The binder, an antibody Fv, covers a helix and the neighbouring strands of an ATP-binding protein from Streptosporangiaceae, a surface that mixes hydrophobic and charged side chains. All structures and effects on binding reported here are computational predictions, not laboratory measurements.

Target: MIAFQESWPITGDLPRLRRAVRRYAAAAGLAGQRLERVVLAVHEALANVVEHGGATGTLLLTRTGSDLVIDVTDVRGTLSAAHLPDRPPPRPERLDEGMGLWLIGRLVDAAAVDQRPGCSRIRLRMRLPAAPSAG

Starting design: VH: QVQLVQSGAEVKKPGSSVKVSCKVSGGTFKFDTINWVRQAPGQGLEWMGRIIASNGRTNYAQKFQGRVTITADESTSTAYMELSSLRSEDTAVYYCARGNIGKPMDIWGQGTMVTVSS VL: DIQMTQSPSSLSASVGDRVTITCQASQDINNFLNWYQHKPGKAPNLLISDASTLQTGVPSRFSGSGSGTHFTFTISSLQPEDIATYYCQHPGPRPPLTFGQGTKLEIK

The predicted pose of the binder on its target:
């Protein structure tokens, strides 16, 4: 009952964006701890864009037959785990896999970062439960 | 099913280099961190380094810094490990192993025997 | 860098025995510790993640426990197919991804 794909502009209204993610992920079949984990992971990615990316970009929610895919794109290309607040101080030169990105990766089934001029993207994937049986 | 298939065994002379390939099939290469781990005869497992496939960033164990280069080719879903200035103590089985960011190394290649003989 | 020290380095036991292997980290690593089985002629196999989480398909006779700096791996009833070298490994969050020296397990 959810759209194959749903797009949101990233703004500083993070609670609204989190509600959109929660609603979409729940409708796709995520529940319990897995639902809370994906919402938290997306929050960490969104906060990074808002705090360091100039609050511009796109939150894209996509449902395939077996996966929920969430793309957090920063159109200015500045997404970085090193900019996450209240984390331990940055250490030398592993920052895109550092505390924030590593934490995101532990929360979801898979995470990837794709950076190019004018665009940074964090892609999150959660496997969806198989189509429910009548049980 | 994700599978990691490595290139075949190699015999090398001291001072030369070796480049071992690791092809990932059955998954999405962009989500992978490819690690390289070796085992010399009579020794334990030794982590050498890794590459994050999505952005090409690498980390190397200090012991290998300056001699190891890990690369990835997204178009062929293949990671490579090149070890230069080979010595007899580099004789080992070299494994690639994948884990997504934040995840353990749960899928391993079959191993590549590299023999360095003088 | 974080060092991982396993004990014992080798162990001989009979089928049906309870086997215990320990791993000590040089610093507090919370529960970020994995256990691998490495059988002759095969690739290493992940058995346990995060100190105590059994991987899918791993027999229930395998278990792990601990946090901080001291970790324990147990086989409750040793089977012939358990002949292997067992490694603890700290996965991060930061490199290096250190392995212990290994514990070679043999059956009497």
């Amino acid at each position: 009952m959810i759209a194959f794909q749903e797009s949101w502009p990233i703004t500083g209204d993070l609670p609204r964006l989190r509600r959109a993610v929660r609603r979409y992920a729940a409708a796709a079949g995520l529940a319990g701890q897995r639902l809370e984990r994906v919402v938290l992971a997306v929050h960490e990615a969104l906060a990074n864009v808002v705090e360091h990316g100039g609050a511009t970009g796109t939150l894209l929610l996509t449902r395939t037959g077996s996966d929920l895919v969430i793309d957090v794109t920063d159109v200015r290309g500045t997404l970085s785990a090193a900019h996450l607040p209240d984390r331990p101080p940055p250490r030398p030169e592993r920052l895109d896999e550092g505390m924030g990105l590593w934490l995101i990766g532990r929360l979801v089934d898979a995470a990837a970062v794709d950076q190019r001029p004018g665009c940074s993207r964090i892609r999150l994937r959660m496997r969806l439960p198989a189509a429910p049986s009548a049980g | 099913q994700v599978q990691l298939v490595q290139s075949g065994a190699e015999v090398k002379k001291p001072g030369s280099s070796v480049k071992v390939s690791c092809k990932v099939s059955g998954g999405t290469f962009k989500f992978d961190t490819i690690n390289w781990v070796r085992q010399a005869p009579g020794q334990g497992l030794e982590w050498m380094g890794r590459i994050i496939a999505s952005n090409g960033r690498t980390n190397y164990a200090q012991k290998f810094q300056g001699r190891v280069t890990i690369t990835a080719d997204e178009s062929t879903s293949t990671a490579y490990m090149e070890l230069s200035s080979l010595r007899s103590e580099d004789t080992a089985v070299y494994y690639c192993a994948r884990g997504n960011i934040g995840k353990p190394m749960d899928i391993w290649g079959q191993g590549t025997m590299v023999t360095v003989s003088s | 860098d974080i060092q991982m020290t396993q004990s014992p380095s080798s162990l001989s036991a009979s089928v049906g025995d309870r086997v215990t292997i320990t791993c000590q980290a040089s610093q507090d690593i919370n529960n970020f510790l994995n256990w691998y089985q490495h059988k002759p002629g095969k690739a290493p196999n992940l058995l346990i993640s995060d100190a105590s989480t059994l991987q899918t398909g791993v027999p229930s006779r395998f278990s792990g426990s601990g946090s901080g700096t001291h970790f324990t791996f147990t086989i409750s009833s040793l089977q012939p197919e358990d002949i292997a070298t067992y490694y603890c490994q700290h996965p991060g969050p930061r490199p290096p991804l250190t392995f212990g020296q290994g514990t070679k397990l043999e059956i009497k």

Binder residues are marked HC (heavy chain) or LC (light chain) and numbered sequentially along each chain; unmarked residues belong to the target.

The first step swaps HC Asn100 to Leu in CDR-H3, where the asparagine rests on Ala110 and hydrogen-bonds to the Ala111 backbone. The variant ranks far higher and becomes the current lead. Leucine gives up the hydrogen bond but still contacts Ala110, suggesting that nonpolar packing is worth more on this patch.

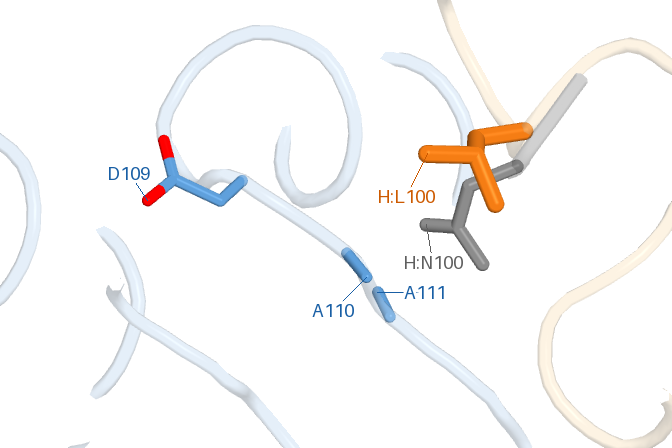
HC Asn100 to Leu beside Asp109, Ala110 and Ala111, with the old side chain gray, the new one orange and target residues blue. Only one of the repeated predictions is pictured each time, with dashes for its possible hydrogen bonds; some don't hold up in repeat predictions, and the text doesn't count them.

The next step combines HC Gly99 to Ala, at a CDR-H3 position without a persistent target contact, with LC Phe32 to Leu, where the CDR-L1 ring lies against Trp102 and Arg106. The pair is predicted to be beneficial and is carried forward. HC Ala99 stays off the target, LC Leu32 retains only Trp102, and the HC Gly102 backbone gains a hydrogen bond to Arg106. The smaller leucine may free that arginine, or alanine may steady the loop.

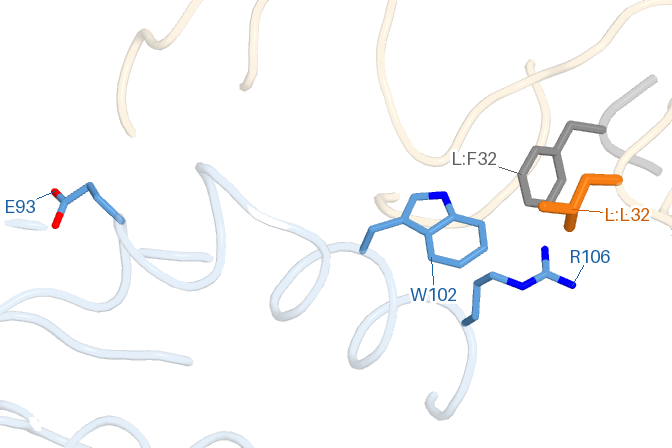
LC Phe32 to Leu with Glu93, Trp102 and Arg106.

In CDR-H2, HC Arg57 to Lys changes a residue that forms a salt bridge with Asp96 and leans on Glu97. The swap is predicted to be neutral, and the current lead stands. Lysine pairs with Asp86 instead, while LC Pro93 loses Met99. One acidic partner apparently substitutes for another.

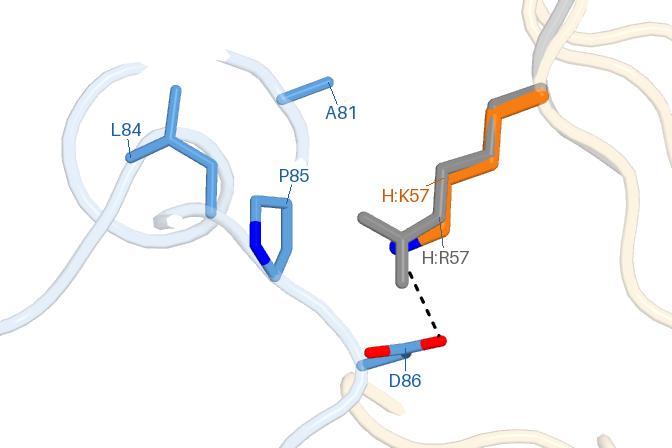
HC Arg57 to Lys near Ala81, Leu84, Pro85 and Asp86.

HC Asn55 to Arg and HC Ile101 to Thr replace, respectively, a CDR-H2 hydrogen bond partner of Asp96 and a CDR-H3 side chain touching Leu101. The result is a much poorer predicted binder and is dropped. Arginine lies against Val113 without bonding to Asp96; threonine keeps Leu101 and bonds to the Ala111 backbone. Either the lost Asp96 bond or reduced hydrophobic packing could be responsible.

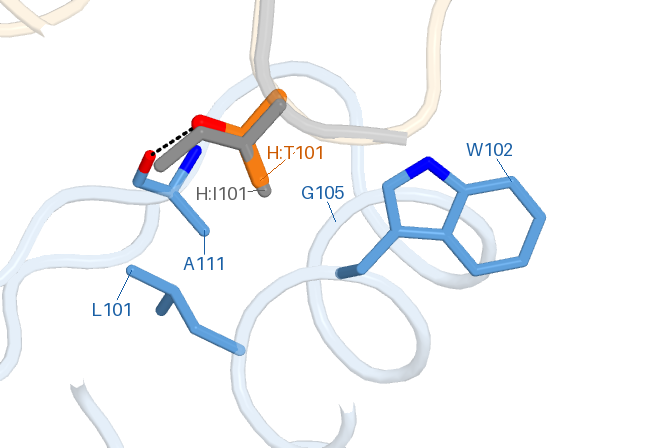
HC Ile101 to Thr among Leu101, Trp102, Gly105 and Ala111.

HC Phe31 to Tyr adds a hydroxyl to the CDR-H1 ring that spans Ala110, Ala111, Ala112, Arg123 and Arg125. The variant ranks about level with the current lead and is not adopted. Tyrosine preserves these contacts, although HC Lys30 loses its salt bridge to Asp114. The shared ring probably does the work.

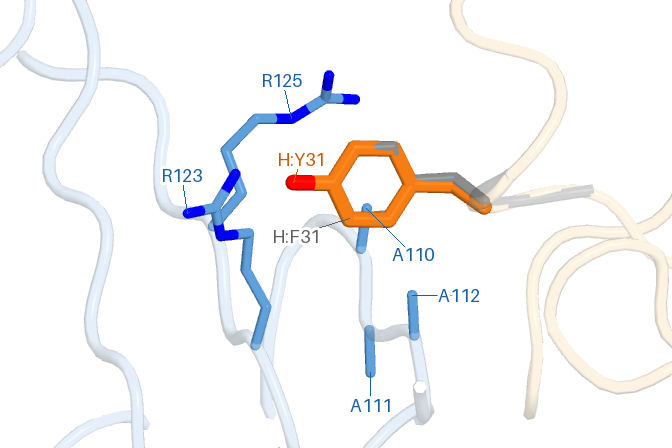
HC Phe31 to Tyr over Ala110, Ala111, Ala112, Arg123 and Arg125.

HC Lys30 to Glu is then paired with LC Asn31 to Gly. The CDR-H1 lysine bridges to Asp114 but sits near the positive Arg121, while the CDR-L1 asparagine has no lasting target contact. This better predicted binder becomes the current lead. Glutamate rests on Ala112 and forms salt bridges with Arg121 and Arg123, whereas LC Gly31 remains away from the target. Turning repulsion into attraction is the likely benefit, though this step alone cannot separate the swaps.

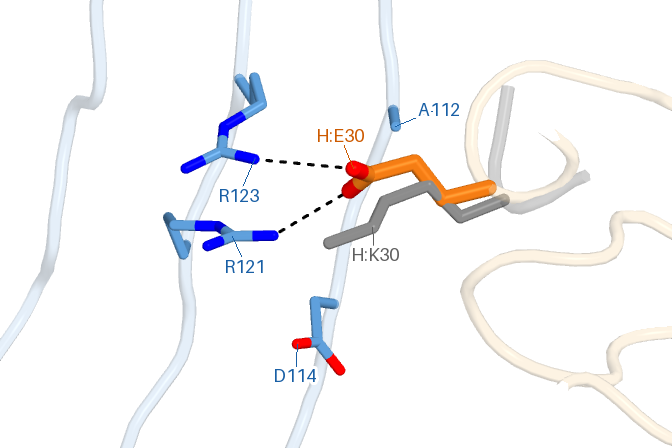
HC Lys30 to Glu with Ala112, Asp114, Arg121 and Arg123.

HC Glu30 to Ser and HC Leu100 to Ser shorten the residues that engage the arginine pair and Ala110. The combination ranks far lower and is discarded. HC Ser30 only grazes Ala112, and HC Ser100 scarcely reaches Asp109. The bond from HC Asn55 to Asp96 and a salt bridge from HC Arg57 to Glu97 also disappear. Serine seems unable to supply either the charge or the nonpolar bulk.

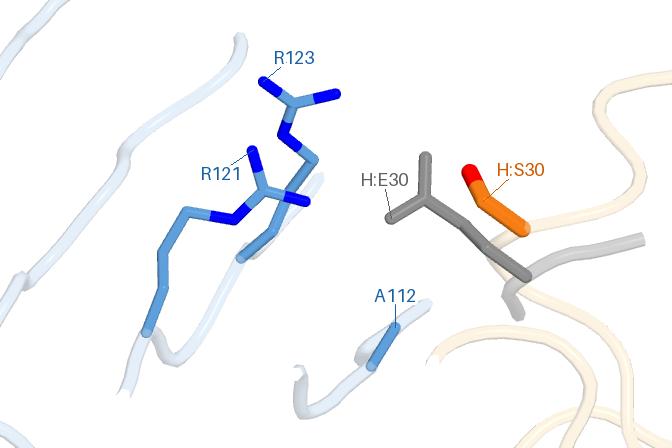
HC Glu30 to Ser near Ala112, Arg121 and Arg123.

HC Ile101 to Trp enlarges the side chain facing Leu101. The swap is predicted to be deleterious and is not kept. Tryptophan contacts Leu84, Pro85 and Trp102 instead, and the binder shifts, trading its CDR-H2 contacts with Asp96 for a salt bridge between HC Arg57 and Asp86. The indole is probably too large for the space isoleucine fills.

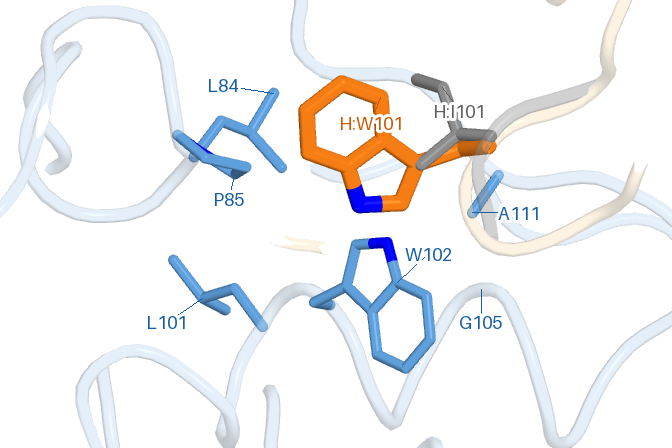
HC Ile101 to Trp with Leu84, Pro85, Leu101 and Trp102.

The following step joins HC Gly102 to His, where the CDR-H3 backbone bonds to Arg106, with LC Leu32 to Ser, where leucine touches Trp102. The variant ranks far below the current lead, which is retained. No reliable binding pose emerges, so new contacts cannot be assigned. Histidine may crowd the helix, and serine may leave Trp102 poorly covered.

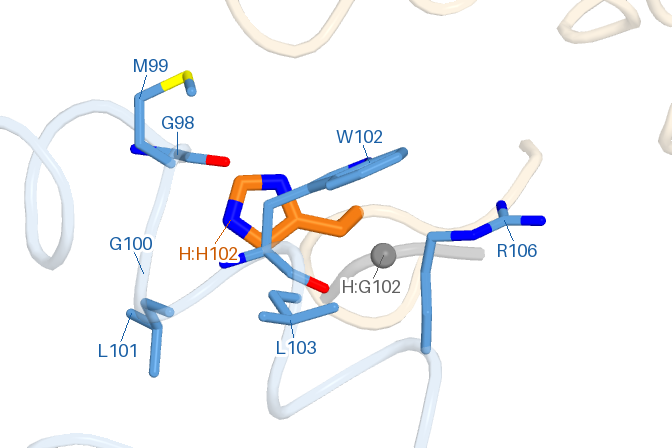
HC Gly102 to His beside Leu101, Trp102 and Arg106, with the variant overlaid on the earlier pose.

HC Ile52 to Val trims a CDR-H2 residue that just brushes Asp96, while HC Leu100 to Phe places a ring at the Ala110 contact. Together they are predicted to be neutral, leaving the current lead in place. Phenylalanine keeps Ala110, and valine grazes Asp86 in a shifted pose. HC Asn55 loses its bond to Asp96, HC Arg57 its packing there, and HC Thr28 a hydrogen bond to Arg125. The contacts do not explain why these losses cost so little.

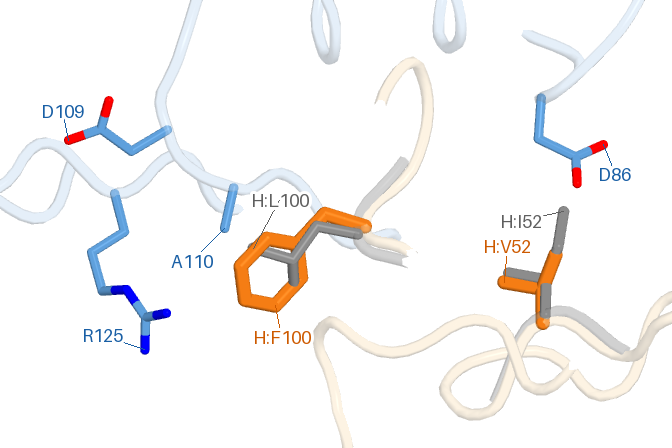
HC Leu100 to Phe and HC Ile52 to Val with Asp86, Asp109, Ala110 and Arg125.

HC Glu30 to Lys restores the original residue at the position touching Ala112, Arg121 and Arg123. The reversion ranks lower, so glutamate stays. Lysine returns to Asp114, and the binder moves, losing the HC Thr28 bond to Arg125 and some Asp96 contacts. This single swap supports the inference that glutamate drove the earlier gain by complementing the arginines.

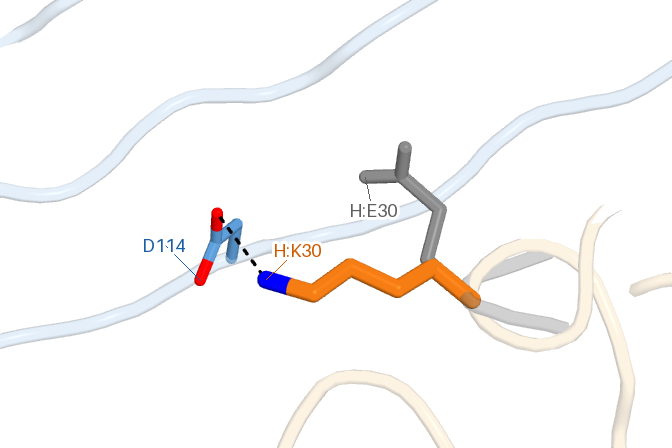
HC Glu30 to Lys beside Asp114.

HC Phe31 to Leu removes the ring lying across the alanines and arginines, and HC Ile52 to Val again shortens the marginal Asp96 contact. The pair is predicted to be strongly deleterious and is set aside. Leucine reaches only Ala110 and Arg125. As the binder shifts, CDR-H2 releases Asp96, valine grazes Asp86 and HC Arg50 forms a salt bridge with it. Since the valine also appeared in a neutral variant, the missing ring is the likelier cause.

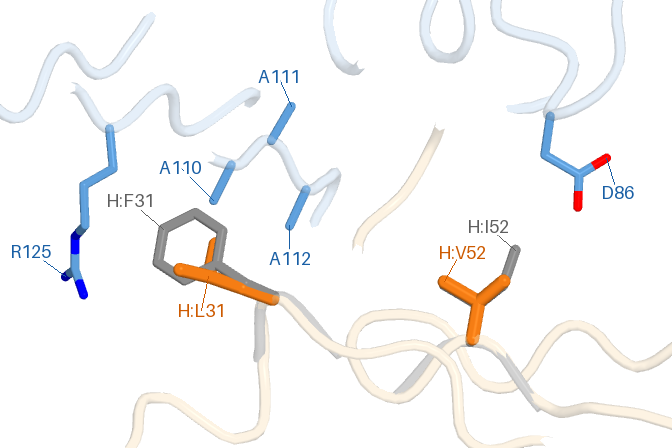
HC Phe31 to Leu and HC Ile52 to Val with Asp86, Ala110, Ala111, Ala112 and Arg125.

HC Asn55 to Glu and HC Gly102 to Lys alter the hydrogen bond partners of Asp96 and Arg106, respectively. This design is a far poorer predicted binder and goes no further. Its placement on the target is too uncertain to yield contacts. Each swap could bring like charges together, and lysine may also lack room against the helix.

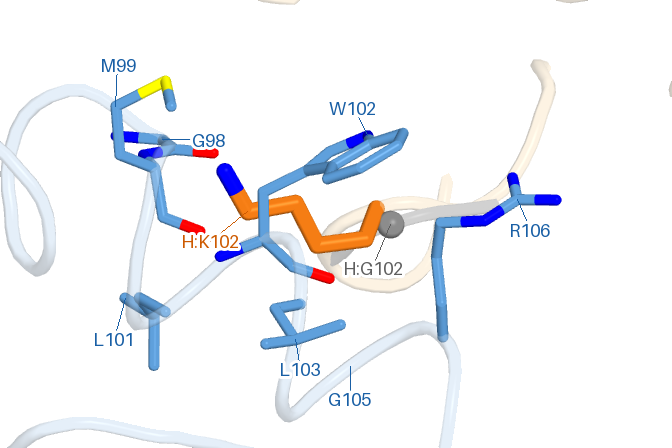
HC Gly102 to Lys near Trp102, Gly105 and Arg106, with the variant overlaid on the earlier pose.

HC Lys103 to Arg changes the CDR-H3 residue bonded to the Gly105 and Val108 backbones, and LC Pro93 to Phe changes the CDR-L3 residue against Met99 and Trp102. The variant ranks lower and is not carried forward. Arginine keeps both bonds, but phenylalanine loses Met99 and hardly touches Trp102, while a shift pulls CDR-H2 off Asp96. The lost proline packing is a plausible cause, though it is not isolated.

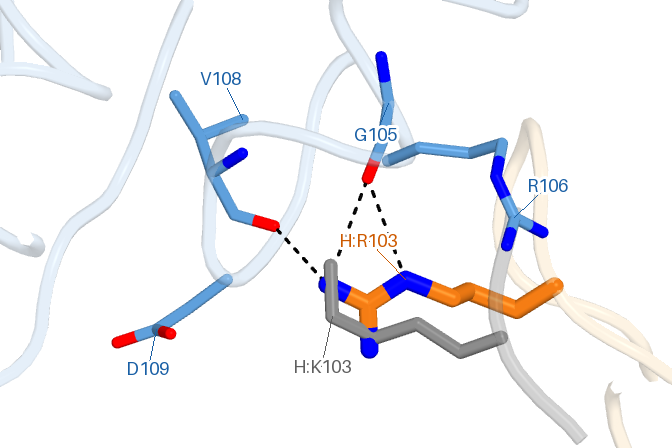
HC Lys103 to Arg with Gly105, Arg106, Val108 and Asp109.

HC Ser54 to Asp and HC Arg57 to Gln both fall in CDR-H2, where serine bonds to the Val113 backbone and arginine bridges to Asp96 and Glu97. The swaps are predicted to be highly deleterious, and the current lead holds. In a displaced pose, aspartate contacts Val113 and Asp114, bonding to the latter's backbone but approaching its negative charge. Glutamine merely brushes Ala81, and HC Asn55 loses Asp96. The loop has probably become too negative for these acidic neighbours.

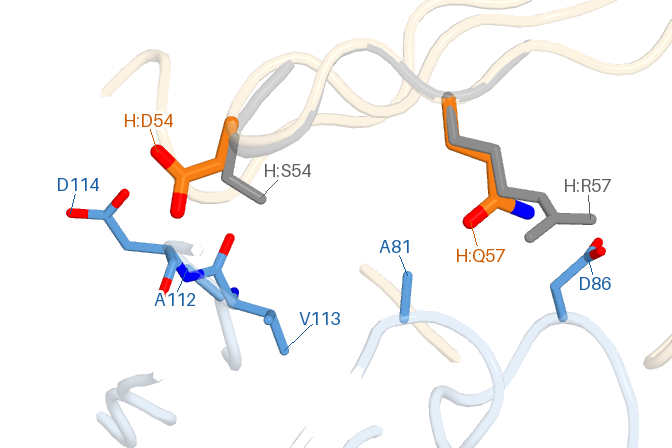
HC Ser54 to Asp and HC Arg57 to Gln with Ala81, Asp86, Val113 and Asp114.

The best design overall carries HC Lys30 to Glu, HC Gly99 to Ala, HC Asn100 to Leu, LC Asn31 to Gly and LC Phe32 to Leu. It ranks far higher than the start, and its interface is predicted with confidence.

Final design: VH: QVQLVQSGAEVKKPGSSVKVSCKVSGGTFEFDTINWVRQAPGQGLEWMGRIIASNGRTNYAQKFQGRVTITADESTSTAYMELSSLRSEDTAVYYCARALIGKPMDIWGQGTMVTVSS VL: DIQMTQSPSSLSASVGDRVTITCQASQDINGLLNWYQHKPGKAPNLLISDASTLQTGVPSRFSGSGSGTHFTFTISSLQPEDIATYYCQHPGPRPPLTFGQGTKLEIK

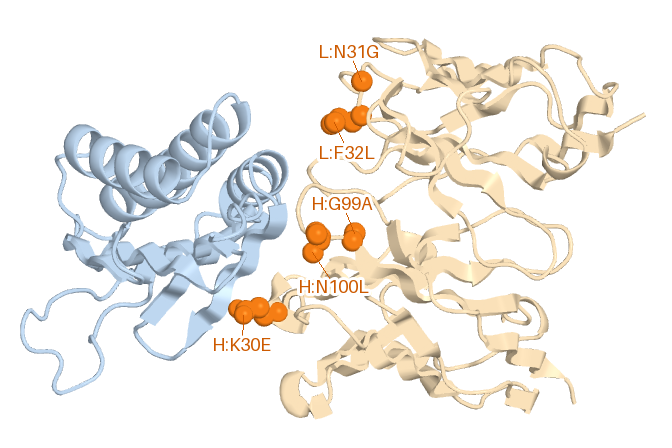
The final complex, with the target pale blue, the binder pale orange and side chains that differ from the start as orange spheres.

On the strands, the predictions favor a sizeable hydrophobic residue at HC 100 against Ala110, an aromatic ring at HC 31 across Ala110 to Ala112, and glutamate at HC 30 facing Arg121 and Arg123. Along the helix, they favor isoleucine over tryptophan at HC 101 against Leu101. Evidence from paired swaps, which is less certain, supports keeping HC Gly102 by Arg106 and LC Leu32 and LC Pro93 against Trp102, along with HC Asn55 and a positive residue at HC 57 near the target's acids. HC Lys103 and LC Asp50 add polar contacts at the helix end, though neither is tested alone. The predictions argue against serine in place of hydrophobic contacts, added bulk at HC 101 or HC 102, and like charges beside Arg121 or Asp114.